The binder, a nanobody, covered a patch of helices and loops on a phosphoserine phosphatase of the haloacid dehalogenase family. This surface mixed acidic and hydroxyl-bearing side chains with exposed backbone and nonpolar groups. All structures and binding effects here were computed, and only experiments could confirm them.

Target sequence: MNCGTTMNTFSTITKNANHFSEPLNACFLSGWQTPSQPIILSDFDGTISDLDVTDTLLQHFGMEGCEELEELWLAGKISSKECMSKQIALMRASLPQLNEVLDTITIDPYFIDLLNYTHRQKIAVKIVSDGLDYAIEYILKKYGIKDIPIYANHLLHDFNNGWRLTFPYANKTCVKGSGNCKCALVKQHQSQTNSILYVGDGASDFCVSNKVDVVFAKSKLINYCQDNNIAYHAIHGFDDVLKFLPKILQNTMDQSIAITLTD

Starting binder: QVQLVESGGALVQPGGSLRLSCAASGRTSSIYDMRWYRQAPGKEREWVAYIWVSSGYTLYEDSVKGRFTISRDDARNTVYLQMNSLKPEDTAVYYCAAVVLERFLSTLYWGQGTQVTVSS

This is the structural model for those sequences.
């Protein structure tokens, strides 16, 4: 940038309101640089993948008791973290058996195009999921996708083909009691970038939908955003994200992103 | 419930070309993607190319990019693998596979394989 730009607004000042000053003229005034590139955070299950991976594994390998745990969770009697922890403890599979089922999981192929586009634009893409880190890594690797940051629950293989979870991203202040507190992860990333674009599809994404700058909503998240007057772009897949993304990047600087998305 | 039959495997010289076919029959309306895998002697089966049925999107393993092309004939429920610039390391049994996706279940079906041999 030849002459700085500050402006943007941490900011600032730009809104002091009094005159239009173009940030282009700010190099003598400020000397600092704003982070100009957004970050894209995406859910995995049902957003990138075609199926919920945990549910798929539990259908193949979950022992008796998994359905009862899900009923307790739906009734509000246990948290999603507790439900998932106990269901995975009831799972029995050898690692090759687990991988054989993971081999049947497919992804939205336009996620691959998104990664290529965002790499050229120097936009970071990260996965934020209540799902299983090993499974996400395994599935993505089979499509040649490496080196993408994944914030997910940690799956451990025990003796006798047993499994268990740990929760490196759990947060005690999270109202939902989920294993991965997406709101805390969003807050962490807000200190690192001017804007966060979020891609999601379901109930685990509800809490972040009014805490990010742009929402790409699939499935149940569309209805939630409508019912709560949250601005969103409706998508069926990452090909729609790719259609909106260049336009959103053009408009990011002028803060009038609150567009009418409902139609 | 889905049956896959490959054909077209042959012996070819290095630099040659070959086209494999895989005909799907049975309950083909639920096929989500179709795939080619290969297995060289003494090695594990590895993926080669994918095609997503609805979008036509294709993906290739790095060692075959630019040389192999996967395509599909919707009217015949047949997928093809056009293999150009063949190398001895392409020698393998080639398997067609299909993922059938229903609401909460995915199933991977396999063909019986067709032999491709590239040697001078």
């Amino acid at each position: 940038m030849n002459c700085g730009t500050t402006m943007n607004t941490f900011s600032t000042i730009t809104k002091n309101a009094n005159h239009f000053s173009e940030p282009l003229n700010a190099c003598f005034l400020s000397g600092w640089q704003t982070p100009s590139q957004p970050i894209i955070l995406s859910d995995f299950d049902g957003t990138i993948s075609d199926l919920d991976v945990t549910d798929t594994l539990l259908q193949h390998f979950g022992m008796e008791g998994c359905e009862e745990l899900e009923e307790l969770w739906l009734a509000g009697k246990i948290s999603s973290k507790e439900c998932m922890s106990k269901q995975i403890a009831l799972m029995r599979a050898s690692l090759p058996q687990l991988n054989e089922v993971l081999d049947t999981i497919t992804i939205d192929p336009y996620f691959i195009d998104l990664l290529n586009y965002t790499h050229r634009q120097k936009i970071a893409v990260k996965i934020v999921s209540d799902g299983l880190d090993y499974a996400i890594e395994y599935i993505l690797k089979k499509y040649g996708i490496k080196d993408i940051p994944i914030y997910a629950n940690h799956l451990l293989h025990d003796f006798n083909n047993g499994w268990r979870l740990t929760f490196p991203y759990a947060n005690k202040t999270c109202v939902k009691g989920s294993g991965n507190c997406k709101c805390a992860l969003v807050k962490q990333h807000q200190s690192q970038t001017n804007s966060i674009l979020y891609v999601g599809d379901g109930a685990s994404d509800f809490c972040v939908s009014n805490k990010v700058d742009v929402v790409f909503a699939k499935s149940k998240l569309i209805n939630y955003c409508q019912d709560n007057n949250i601005a969103y772009h409706a998508i069926h897949g990452f090909d729609d994200v790719l259609k909106f993304l260049p336009k959103i990047l053009q408009n990011t600087m002028d803060q009038s992103i609150a567009i009418t998305l409902t139609d | 419930q889905v049956q896959l039959v490959e054909s077209g495997g042959a012996l070819v010289q290095p630099g040659g070309s070959l086209r494999l076919s895989c005909a799907a029959s049975g309950r083909t309306s639920s096929i989500y993607d179709m795939r080619w895998y290969r297995q060289a002697p003494g090695k594990e089966r590895e993926w080669v190319a994918y095609i997503w049925v609805s979008s036509g999107y294709t993906l290739y393993e790095d060692s075959v990019k630019g040389r192999f092309t996967i395509s599909r004939d919707d009217a015949r429920n047949t997928v093809y693998l056009q293999m150009n610039s063949l190398k001895p390391e392409d020698t393998a049994v080639y398997y067609c596979a299909a993922v059938v996706l229903e609401r909460f279940l995915s199933t991977l079906y396999w063909g019986q394989g067709t032999q491709v041999t590239v040697s001078s």

Residues were numbered sequentially along each chain, without an antibody numbering scheme. Each trial was compared with the parent, the best design up to that point.

## Trial 1: D33Q

Binder Asp33, in CDR1, hydrogen-bonded to target Thr106. In the prediction, D33Q rendered the binder less sticky toward the target, and the change was dropped. The variant could not be placed reliably. Glutamine can still form hydrogen bonds, so the missing negative charge may have mattered.

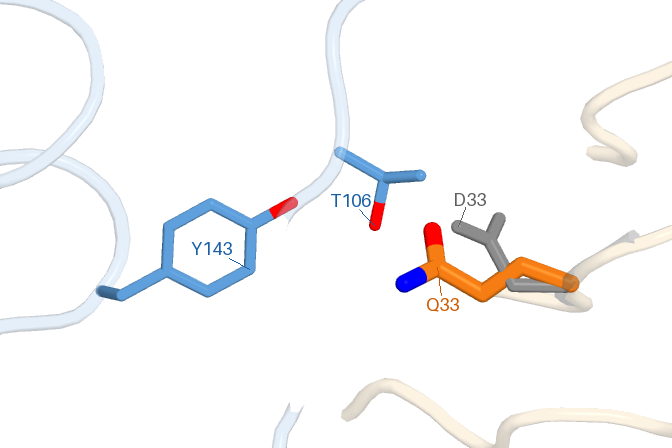
D33Q is overlaid on the parent's pose, with the old side chain gray, the new one orange, and target Thr106 and Tyr143 blue. Throughout, dashed lines are the polar contacts of just the one model drawn; the text follows the consensus of the predictions, so the two can differ.

## Trial 2: D33S

The same aspartate, partner of target Thr106, was shortened to serine. The model indicated that D33S weakened the interface, so Asp33 stayed. No dependable pose emerged, but a small neutral hydroxyl was plausibly a poor substitute for a carboxylate as a hydrogen-bond acceptor.

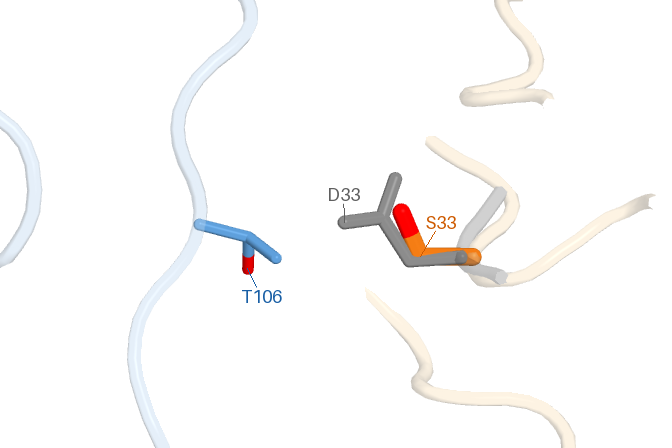
D33S is overlaid on the parent's pose beside target Thr106.

## Trial 3: R35H

Binder Arg35, in CDR1, hydrogen-bonded to the backbone of target Asp103 and lay near the like charge of target Lys142. The computed interface for R35H was likely worse than the parent's, and arginine was retained. The new contacts were uncertain. Histidine should have eased any repulsion, but was perhaps too short to reach the backbone.

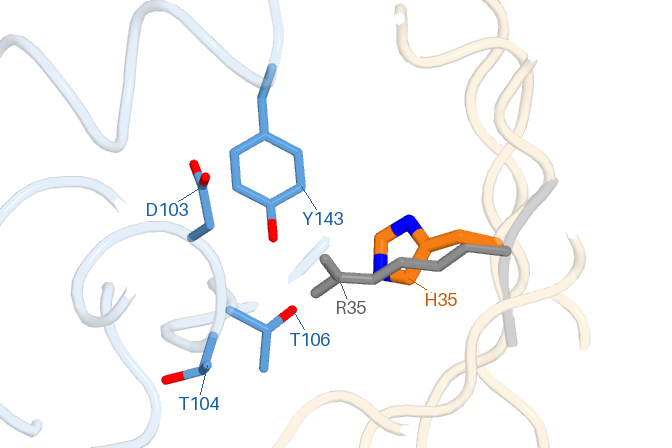
R35H is superimposed on the parent's pose near target Asp103, Thr104, Thr106 and Tyr143.

## Trial 4: W52L

In CDR2, binder Trp52 hydrogen-bonded to target Thr106 and the Ile107 backbone while resting against Pro109 and Tyr143. When W52L was modeled, the complex was destabilized, and the parent stood. No reliable arrangement was found. Leucine is nonpolar but has neither the broad ring nor its NH, which probably cost both packing and hydrogen bonding.

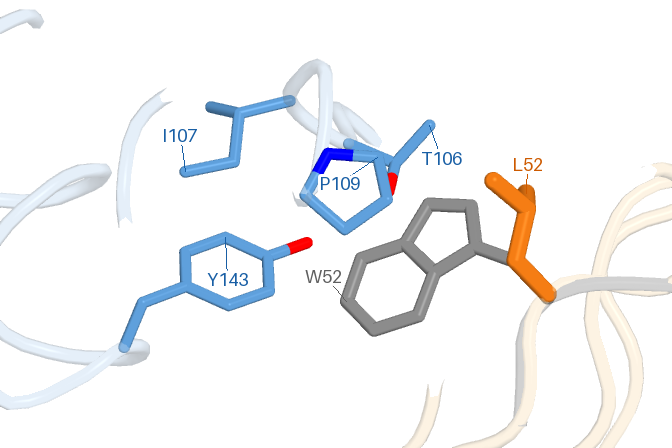
W52L appears on the parent's pose among target Thr106, Ile107, Pro109 and Tyr143.

## Trial 5: W52Y

Tyrosine next replaced binder Trp52, which had touched target Thr106, Ile107, Pro109 and Tyr143. W52Y was predicted to make the binder less sticky and was set aside. Its pose was also unresolved. An aromatic ring with a hydrogen-bond donor was apparently insufficient, suggesting that the size and geometry of the indole mattered.

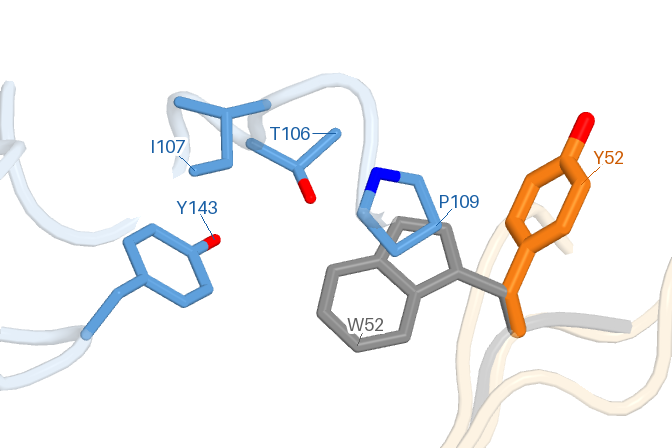
W52Y appears on the parent's pose among target Thr106, Ile107, Pro109 and Tyr143.

## Trial 6: S106N

Binder Ser106, in CDR3, lay against target Thr104 and hydrogen-bonded to it. According to the model, S106N greatly strengthened the interface, and this variant became the parent.

Asn106 hydrogen-bonded to target Asp50 and the Thr104 backbone, and packed against Leu51 and Thr104. Its longer amide, both donor and acceptor, seemed suited to bridging two stretches of the target chain. Elsewhere, binder Arg35 gained a hydrogen bond to target Tyr143 and binder Leu105 settled against target Thr56, which may have added to the benefit.

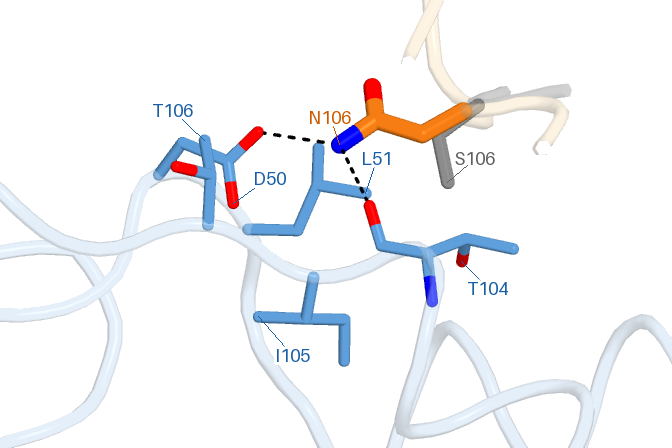
S106N is shown with target Asp50, Leu51, Thr104, Ile105 and Thr106.

## Trial 7: F104L

In the new parent, binder Phe104 of CDR3 only grazed target Leu51 and Gln59. The predicted interface for F104L was far worse than the parent's, so phenylalanine remained. The variant had no trustworthy pose, and the ring's marginal contacts did not explain so large a loss. It may have supported the shape of CDR3.

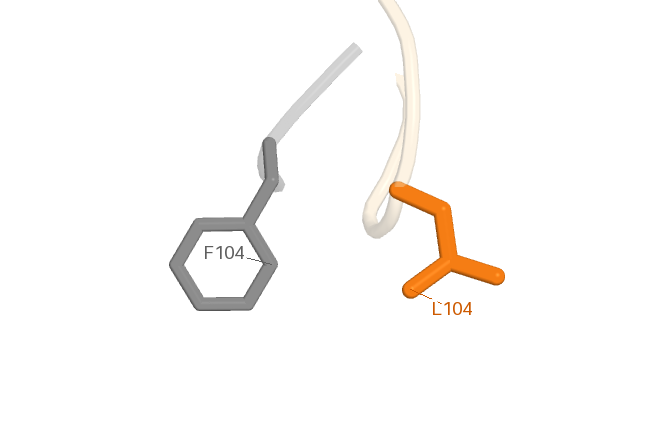
F104L is overlaid on the parent's pose, with no target residue near enough to draw.

## Trial 8: Y32K

Binder Tyr32, in CDR1, rested on target Thr106. When Y32K was modeled, the complex was stabilized, and the change was carried forward with S106N.

Lys32 still touched target Thr106 and now also lay against Asp50, forming a salt bridge with it. A flexible, positive side chain reaching this acidic loop residue was the likely source of the gain. Binder Ser55 also came into contact with target Tyr110.

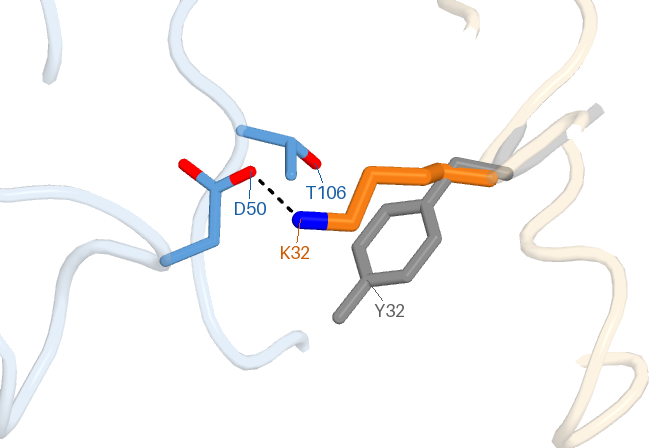
Y32K is shown with target Asp50 and Thr106.

## Trial 9: D33E

Binder Asp33, still hydrogen-bonded to target Thr106, was lengthened by one methylene group. In the calculation, D33E rendered the binder stickier, and it joined Y32K+S106N in the parent.

Glu33 kept the bond to target Thr106 and added both a hydrogen bond and packing with Tyr143. Binder Tyr50 gained packing against target Lys142, while binder Lys32 lost its contact with target Thr106. Since the similarly sized glutamine had fared worse, albeit in an earlier parent, the extra reach seemed useful only with the charge preserved.

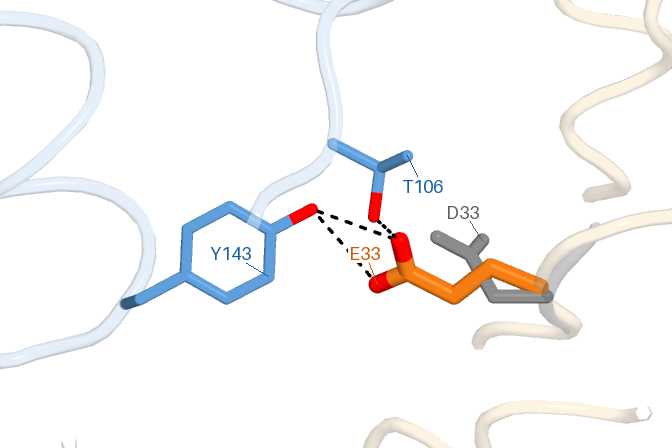
D33E is shown with target Thr106 and Tyr143.

## Trial 10: L105G

Binder Leu105, in CDR3, sat against the target's helical residues Thr56, Gln59 and His60. The model indicated that L105G severely weakened the interface, and the change was discarded. The binder adopted a different pose, with Gly105 just brushing target Asn210. Removing the side chain probably sacrificed the helix packing and may also have loosened the loop.

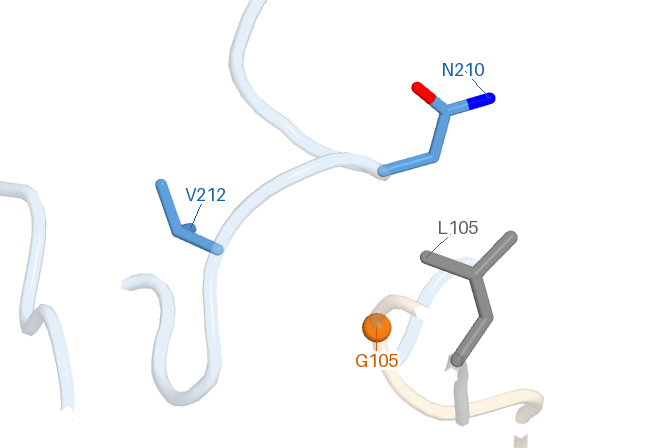
L105G is shown near target Asn210 and Val212, with the parent laid onto the variant's pose.

## Trial 11: Y50R

Binder Tyr50, in CDR2, hydrogen-bonded to the backbone of target Lys142 and packed against Lys142 and Tyr143. The interface computed for Y50R was far worse than the parent's, so tyrosine was kept. Arg50 could not be located with confidence. It presumably gave up aromatic packing while adding positive charge where target Lys142 and binder Arg35 were already close.

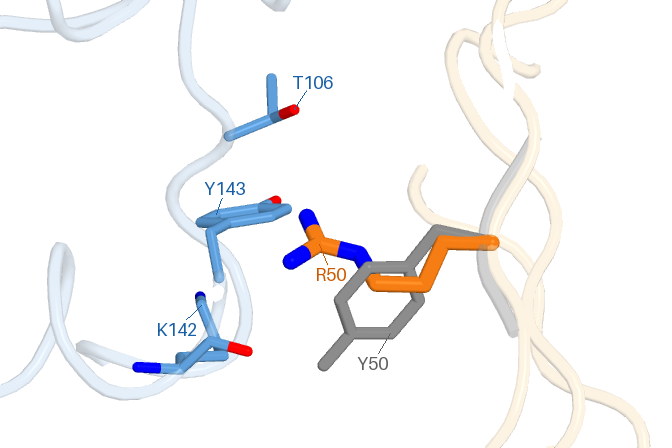
Y50R is superimposed on the parent's pose near target Thr106, Lys142 and Tyr143.

## Trial 12: Y57R

Binder Tyr57, in CDR2, lay across target Pro109, Tyr110 and Asp113 and hydrogen-bonded to Asp113. When Y57R was modeled, the stability of the complex was essentially unaffected, and the parent was retained. Arg57 still packed against target Pro109 and Tyr110 and made a salt bridge with Asp113. Its long chain and charged tip apparently did much the same work as the ring and hydroxyl.

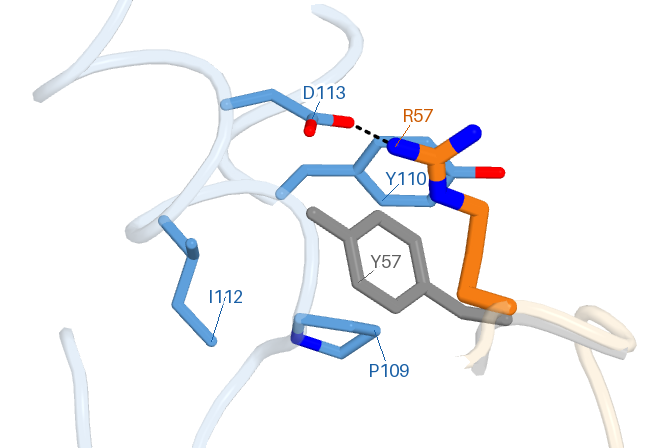
Y57R is shown with target Pro109, Tyr110, Ile112 and Asp113.

## Trial 13: R35I

Binder Arg35 by now hydrogen-bonded to both target Tyr143 and the Asp103 backbone, and remained near Lys142. R35I was predicted to leave the binder far less sticky and was not adopted. No clear pose resulted. Isoleucine's side chain could supply neither hydrogen bond. Together with the histidine result, this suggested that arginine's long polar reach outweighed any repulsion from the lysine.

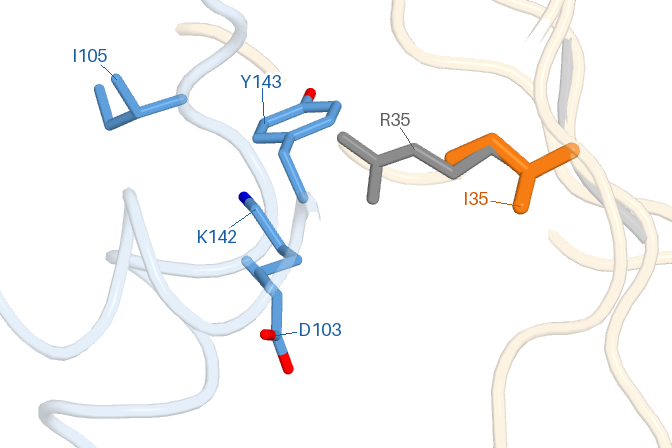
R35I is overlaid on the parent's pose near target Asp103, Ile105, Lys142 and Tyr143.

## Trial 14: Y57G

This change removed the side chain of binder Tyr57, which touched target Pro109, Tyr110 and Asp113. In the model, Y57G weakened the interface, and the parent stayed. The pose shifted, leaving Gly57 in only faint contact with target Asn251. With arginine tolerated, the position appeared to need a side chain long enough to cover the helix and reach target Asp113, whether aromatic or not.

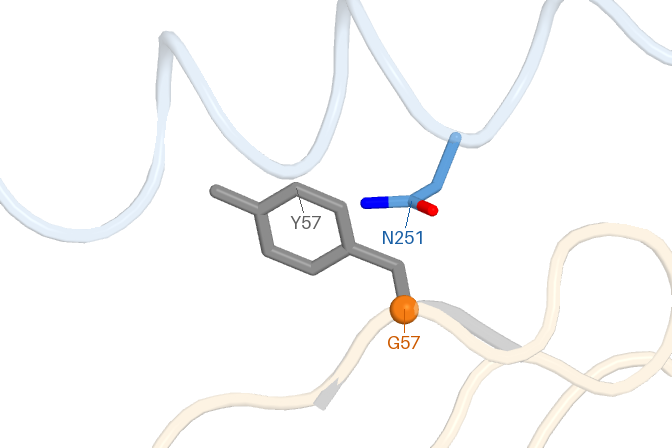
Y57G is shown near target Asn251, with the parent laid onto the variant's pose.

## What the predictions favored

The best design was Y32K+D33E+S106N. It was predicted to bind far better than the starting binder, and its interface was modeled with confidence.

Final binder: QVQLVESGGALVQPGGSLRLSCAASGRTSSIKEMRWYRQAPGKEREWVAYIWVSSGYTLYEDSVKGRFTISRDDARNTVYLQMNSLKPEDTAVYYCAAVVLERFLNTLYWGQGTQVTVSS

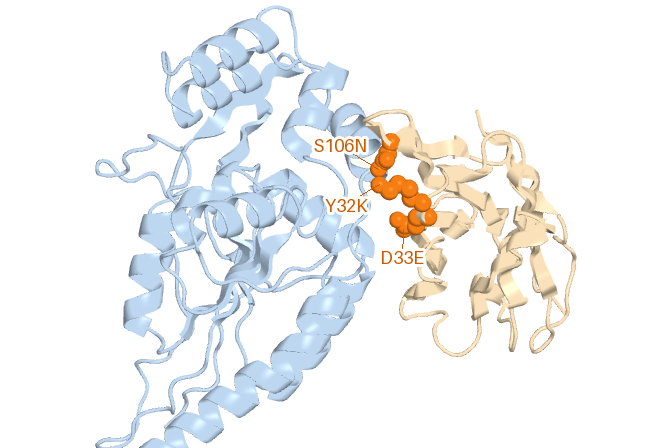
The whole final complex is shown with the target pale blue, the binder pale orange, and the side chains of Y32K+D33E+S106N as orange spheres.

The predictions favored polar side chains with suitable charge and enough reach. On the binder, these were a positive Lys32 for target Asp50, an acidic Glu33 spanning target Thr106 and Tyr143, and an Asn106 amide linking target Asp50 to Thr104. A long hydrogen-bond donor, Arg35, served the target's Asp103 backbone and Tyr143.

They also favored substantial packing groups: binder Trp52 against target Pro109 and Tyr143, binder Tyr50 against target Lys142 and Tyr143, and binder Leu105 on target Thr56, Gln59 and His60. Binder position 57 accepted tyrosine or arginine opposite target Asp113, and binder Phe104 was much preferred to leucine despite its sparse contacts.

The binder changes to avoid, by these predictions, were neutral residues at 33, shorter side chains at 35, arginine at 50, smaller replacements for Trp52 or Phe104, and glycine at 57 or 105.